Interviewer: What chemical problem does this site pose?

Designer: The target, ATP synthase subunit delta from Gammaproteobacteria, presents a mostly helical surface where hydrophobic and charged side chains sit side by side. A nanobody must cover the greasy parts without stripping water from charges that have no partner. All structures and binding outcomes here come from computation, not experiment.

Interviewer: The target sequence is: MASYTTIARPYAKAIFELAQAGKAYAAWSEALALLAQVVSDERVKVMLKNPNAARAQRAEILLAIIEGNVNKSIVTQVNNTLSLLAENGRLLVLPAIAESYEALRAEAESSITAIVIAAQPVESQQLTAIADALGKRLSKKVTIEQEIDPSLIGGAIIKAGDWVIDGSVKGQLTKLAQTLIR

The starting nanobody is: QVQLQESGGGLVQAGGSLRLSCTTSGLTSKAYYLSWFRQAPGEEREFVGAILWAPDYTDYADSVKGRFTISRDNAKNTFYLQMNSLKTEDTAVYYCAAEDLRGIITGKDETYWGQGTQVTVSS

In silico complex, binder last:
Amino acid sequence: MASYTTIARPYAKAIFELAQAGKAYAAWSEALALLAQVVSDERVKVMLKNPNAARAQRAEILLAIIEGNVNKSIVTQVNNTLSLLAENGRLLVLPAIAESYEALRAEAESSITAIVIAAQPVESQQLTAIADALGKRLSKKVTIEQEIDPSLIGGAIIKAGDWVIDGSVKGQLTKLAQTLIR
Amino acid sequence: QVQLQESGGGLVQAGGSLRLSCTTSGLTSKAYYLSWFRQAPGEEREFVGAILWAPDYTDYADSVKGRFTISRDNAKNTFYLQMNSLKTEDTAVYYCAAEDLRGIITGKDETYWGQGTQVTVSS
Repeated sequence: MASYTTIARPYAKAIFELAQAGKAYAAWSEALALLAQVVSDERVKVMLKNPNAARAQRAEILLAIIEGNVNKSIVTQVNNTLSLLAENGRLLVLPAIAESYEALRAEAESSITAIVIAAQPVESQQLTAIADALGKRLSKKVTIEQEIDPSLIGGAIIKAGDWVIDGSVKGQLTKLAQTLIR
Repeated sequence: QVQLQESGGGLVQAGGSLRLSCTTSGLTSKAYYLSWFRQAPGEEREFVGAILWAPDYTDYADSVKGRFTISRDNAKNTFYLQMNSLKTEDTAVYYCAAEDLRGIITGKDETYWGQGTQVTVSS
């Protein structure tokens, strides 16, 4: 028999991808927390365990309980998710889905992509050192992508979100020229 | 505002049948849990059964399973308790109740009760 955690993983991943695409992590956390709370109610559990209850009507009732507290931007996606879980007999898995979703959200929010722009390819050992240093500074996991820009002459520019660190030779020469111009 | 009114109580011989009605008003969502309770003299109010939104979802106390059936007529805003094979121990005041399940997430515990209807089963 598969555990609720095992069953929950593909659903949580699908929900996480919707939340990521829609930039709606917090809205989905709120909706899933409400659903986990509702399916933990004993009266609701009795309904969800009843083999004779119509599956589509189960999704309608859960939605009716929470919809006034669900962000309008995701309510259609929440309804569709409930309908799918109901069709597959998986509504009782919602607390495990919420837990797995929060783990995926936490991982995503703890990471950032940094772009290293250099005149020459940077060795992977150096890229790893840059990722580690940025990770400590930002308190995040850093994934490095590199780009080649021969016009830099030497050194590198590092971009991570809104951060820019310009350690290029081109940048240093430009700064020096600005200082000499009145 | 939510209001409930029972009807259909009365005197019936053991082994007979009776149907109670609960007429509702002011229910503003699909999320109401509709139930029947009963209370015999000197006893606590006991759950009899419940229905939610669709007729396919019902739940019953063990003491009435197979004898009692709850149904709903949404067009009349009424739900019913059909009682068959009645026993003298079914004698009680029967109450209908409505609870807004949105209270699960709001923390408000609002249960609305009818005034009750007497059912007496004679041997």

Numbering sequentially along each chain, how do they meet?

Designer: The binder's CDR1 lies against target R43, A64 and I65. CDR2 covers target M47 and I61, while CDR3 reaches target L34, Q37, V38, D41, R43 and I65. Each variant is compared with the template, the best design so far.

Interviewer: What about E99L/I104V in CDR3?

Designer: The pair is predicted to be harmless, without improving on the template, which stays. L99 gives up the salt bridge to target R43, while V104 keeps isoleucine's contacts with target Q37, V38 and D41. Valine appears sufficient there, though contacts also shift elsewhere.

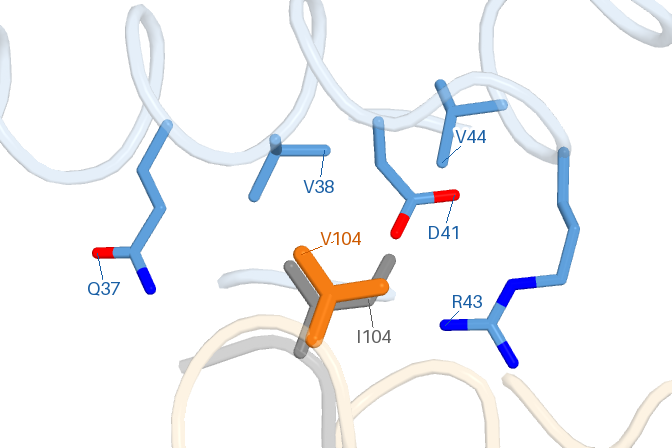
I104V beside target Q37, V38 and D41, with the old side chain gray, the new one orange and target residues blue. In every panel, a dashed line is a polar contact in that particular model; some don't hold up in repeat predictions, and the text doesn't count them.

Interviewer: And I105D, in the same loop?

Designer: It is computed to be unfavorable. Aspartate still touches target L34 and hydrogen-bonds to target N69, but binder I104 loses its backbone hydrogen bond to target Q37. A charge probably sits poorly against leucine.

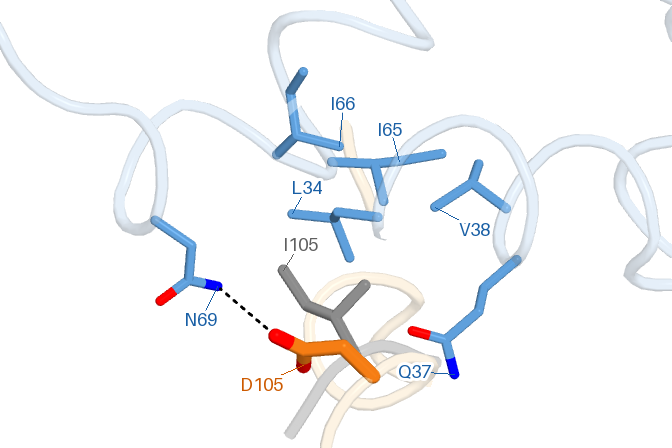
I105D near target L34, Q37 and N69.

Interviewer: How does E99T/D109E in CDR3 fare?

Designer: It is predicted to stabilize the complex and becomes the template. T99 only grazes target R43, but E109 takes over the salt bridge, where D109 has no steady contact. Glutamate's extra methylene plausibly supplies the reach, although the replacements are not separated here.

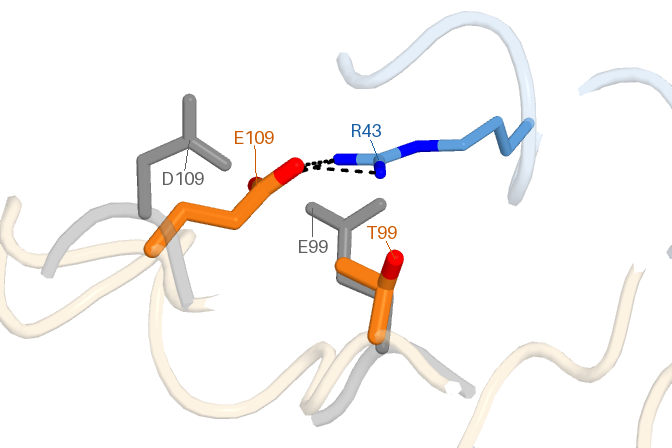
E99T/D109E around target R43.

Interviewer: What does Y33E do in CDR1?

Designer: It is predicted to be harmful. Tyrosine rests against target R43, whereas glutamate hardly reaches it. An opposite charge that forms no salt bridge seems a poor exchange for the ring's broad surface.

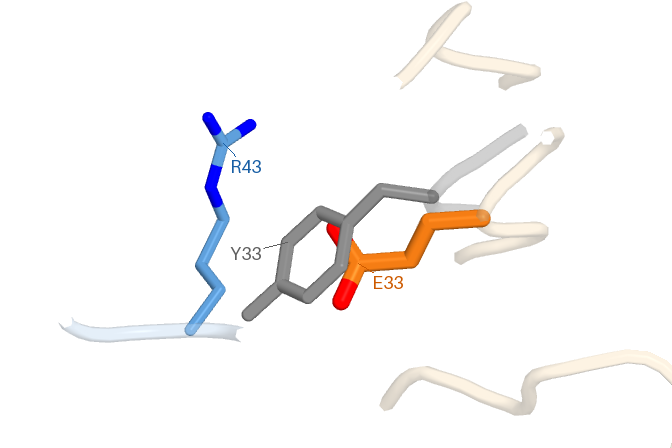
Y33E beside target R43.

Interviewer: And L52R/Y57F in CDR2?

Designer: Together they are computed to be unfavorable. R52 keeps target M47 and adds I61, bringing a charge to hydrophobic neighbors. F57 keeps target M47 and meets N50, but loses the template's contacts with target Q57 and R58, including a hydrogen bond to the R58 backbone. Either replacement could be responsible.

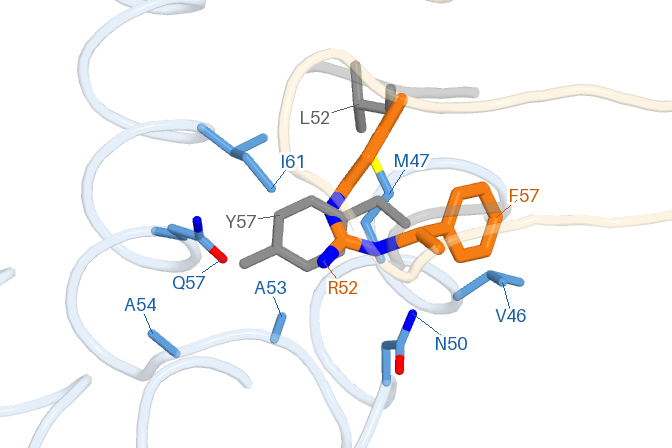
L52R/Y57F near target M47, N50, Q57 and I61.

Interviewer: What happens with I104R?

Designer: It is predicted to destabilize the complex greatly. Arginine forms a salt bridge with target D41 but abandons target Q37 and V38, backbone hydrogen bond included. The ion pair apparently cannot repay the loss of a compact hydrophobic fit.

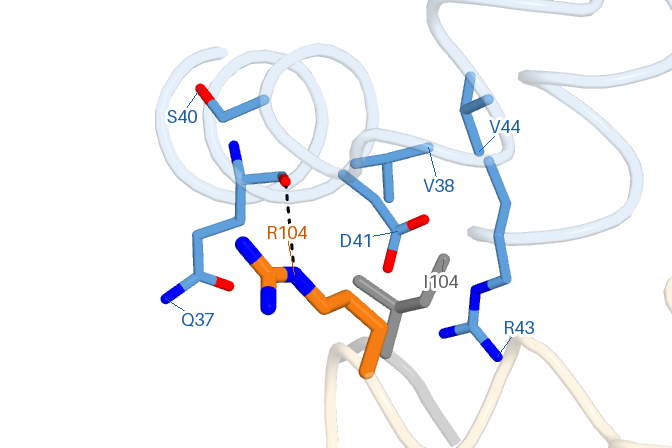
I104R beside target Q37, V38 and D41.

Interviewer: How about L52E/W53R in CDR2?

Designer: That variant is predicted to be very harmful. In the template, L52 touches target M47 and W53 touches target I61. With both charged, the nanobody cannot be placed reliably, so lost hydrophobic packing is only a likely explanation.

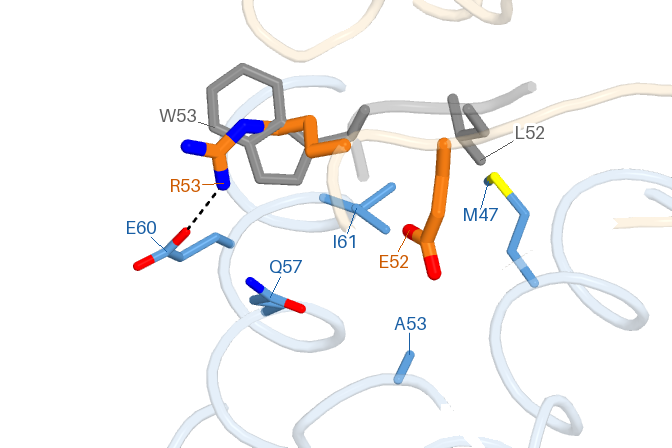
L52E/W53R with target M47, E60 and I61.

Interviewer: And I104G?

Designer: Glycine is computed to be unfavorable. The backbone hydrogen bond to target Q37 survives, but the packing against target Q37, V38 and D41 disappears. This suggests the side chain matters in its own right.

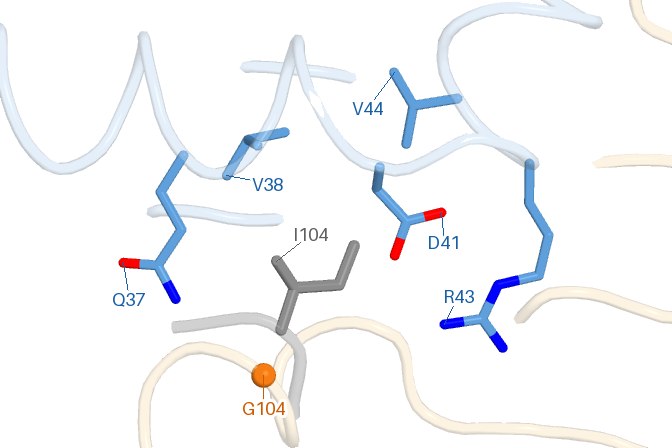
I104G beside target Q37, V38 and D41.

Interviewer: What comes of E109R?

Designer: The charge reversal is predicted to destabilize the complex. The salt bridge to target R43 goes, and R109 finds no lasting partner. That supports a real contribution from E109 in the model.

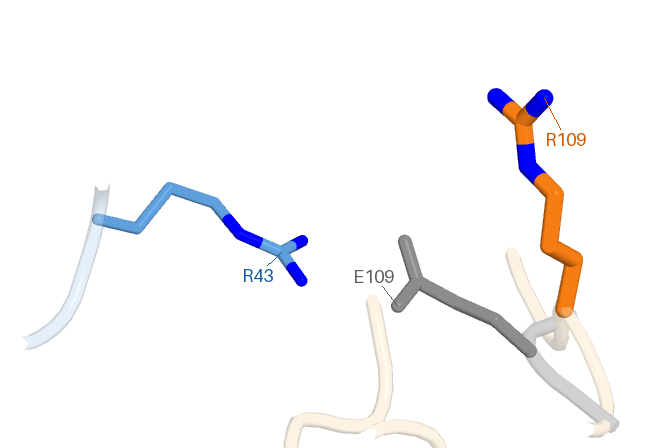
E109R near target R43.

Interviewer: What about L52M/L101M, spanning CDR2 and CDR3?

Designer: It is computed to be neutral, so the template stays. M52 keeps target M47 and adds I61 and I65, while M101 touches target R43 and I65 as leucine does. Methionine preserves the hydrophobic character, but its added contacts bring no net gain.

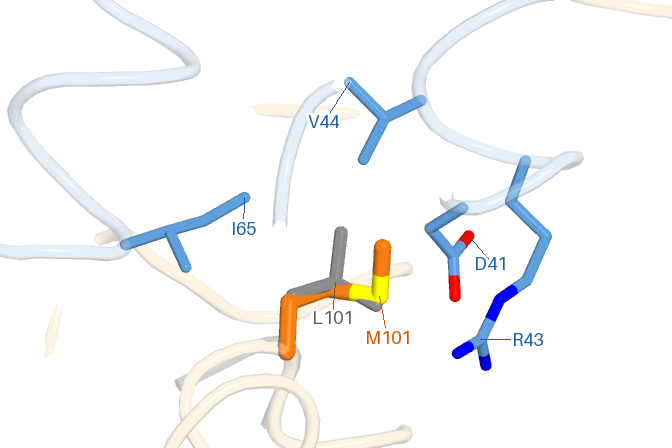
L101M beside target R43 and I65.

Interviewer: And P55F in CDR2?

Designer: It is predicted to be helpful and joins the template. Proline has no steady contact, whereas phenylalanine lies across target Q57, E60, I61 and A64. Binder D56 also gains a backbone hydrogen bond to target Q57. The ring probably helps by covering an open helix face.

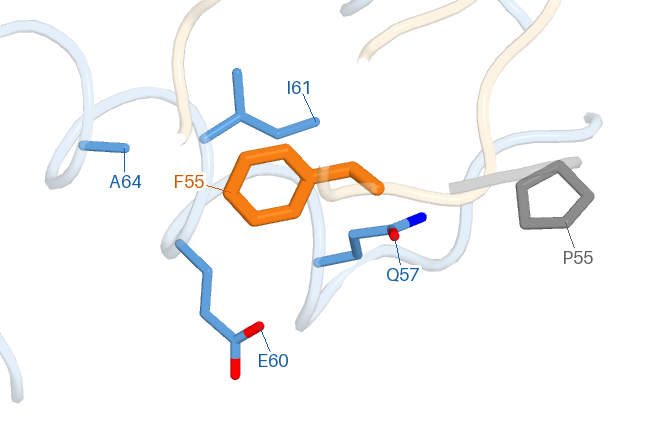
P55F against target Q57, E60, I61 and A64, with the old binder laid onto the new pose.

Interviewer: How does L101D/I104H fare?

Designer: It is computed to be strongly unfavorable. The template's L101 meets target R43 and I65, and its I104 meets target Q37, V38 and D41. The variant has no dependable pose. Polar groups may disrupt this CDR3 packing, but neither replacement can be singled out.

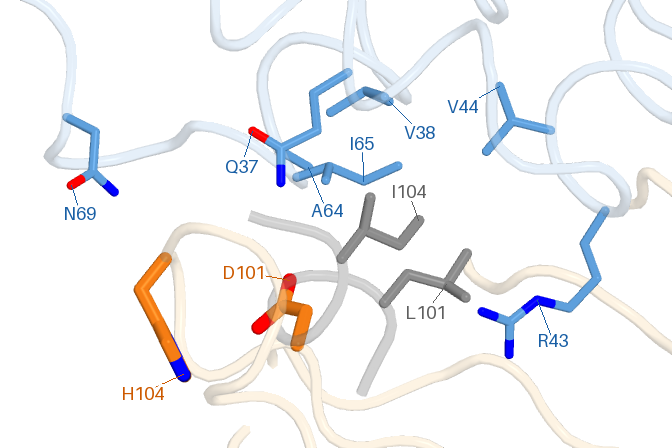
L101D/I104H near target Q37, V38, R43 and I65, with the variant laid onto the template's pose.

Interviewer: What does R102T do in CDR3?

Designer: It is predicted to be harmless, and the template keeps arginine. Both residues touch target I65, so the positive charge appears dispensable.

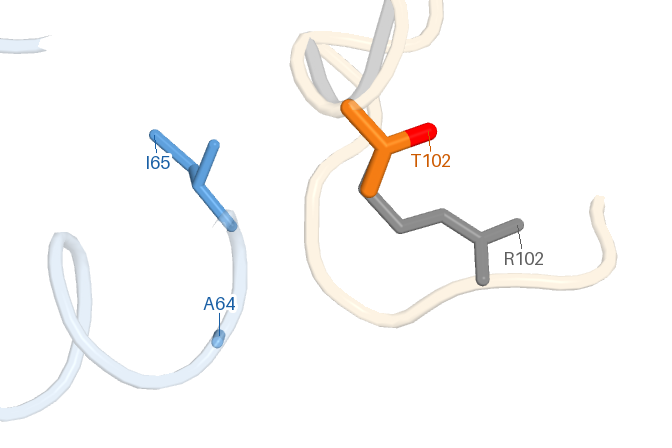
R102T beside target A64 and I65.

Interviewer: And F55D/D56E?

Designer: The pair is predicted to be harmful. D55 loses the ring's whole footprint on the helix. Position 56 trades its backbone hydrogen bond to target Q57 for contact with target A53 and a hydrogen bond to the target's A54 backbone. Binder K30 gains a salt bridge to target E60, yet these additions seemingly cannot replace the aromatic packing.

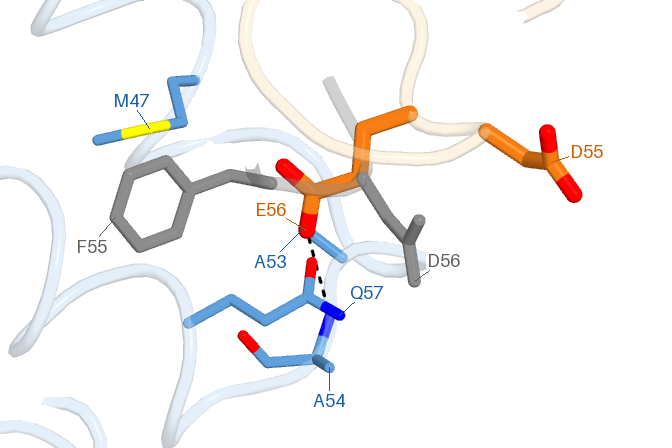
F55D/D56E near target A53, A54 and Q57, with the old binder laid onto the new pose.

Interviewer: What about Y32R/I105V, in CDR1 and CDR3?

Designer: This variant is computed to be favorable and becomes the template. Neither residue at 32 makes steady contact, and V105 keeps target L34 while releasing I66 and N69. Binder Y57 gains a hydrogen bond to target N50, and the backbone bond to target Q57 passes from binder D56 to F55. The local contacts do not explain the gain, and neither replacement earns sole credit.

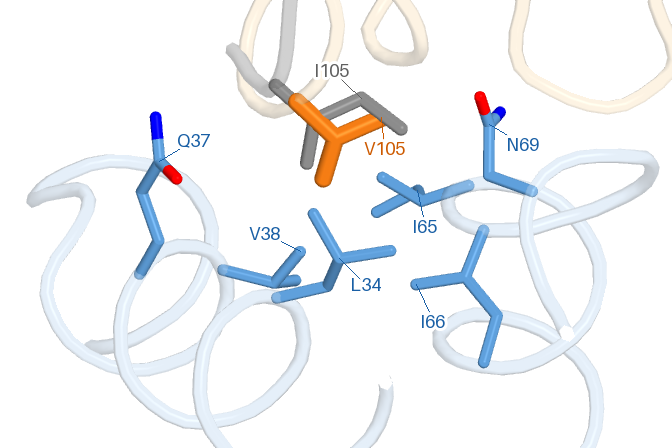
I105V near target L34, I66 and N69.

Interviewer: And L52M/R102F?

Designer: It is predicted to destabilize the complex severely. Position 52 shifts from target I61 to M47, and position 102 leaves target I65 for N69. Since L52M is tolerated alongside L101M, the bulky ring is the likelier cause, though that comparison involves a different template.

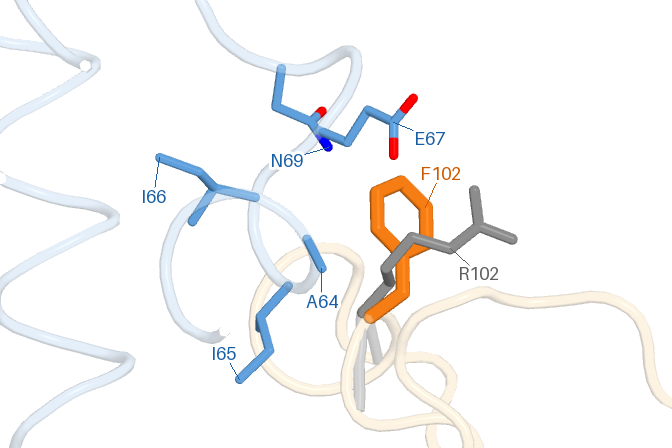
R102F near target I65 and N69.

Interviewer: Which design comes out best overall?

Designer: The one carrying Y32R/P55F/E99T/I105V/D109E. It is computed to be far more favorable than the start, with a confidently modelled interface.

Its sequence is: QVQLQESGGGLVQAGGSLRLSCTTSGLTSKARYLSWFRQAPGEEREFVGAILWAFDYTDYADSVKGRFTISRDNAKNTFYLQMNSLKTEDTAVYYCAATDLRGIVTGKEETYWGQGTQVTVSS

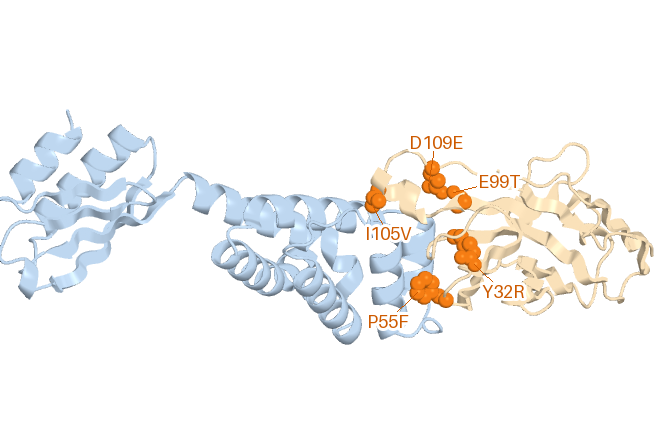
The whole final complex, with the target pale blue, the binder pale orange and side chains that differ from the start as orange spheres.

Interviewer: So what does this target want from a binder?

Designer: The predictions favor hydrophobic coverage of its helices with a well-placed charge. In CDR2, that means phenylalanine at 55 across the helix face around target I61, leucine or methionine at 52, and tyrosine kept at 57 by target M47 and N50. In CDR3, they favor branched aliphatic residues at 104 and 105, against target V38 and L34, and leucine or methionine at 101. Target R43 is best served by glutamate at 109 and tyrosine at 33, while position 102 accepts arginine or threonine against target I65.

They disfavor glycine at 104, arginine at 109 and probably phenylalanine at 102. Above all, they argue against exchanging hydrophobic packing for a charge, even when a new salt bridge or hydrogen bond results.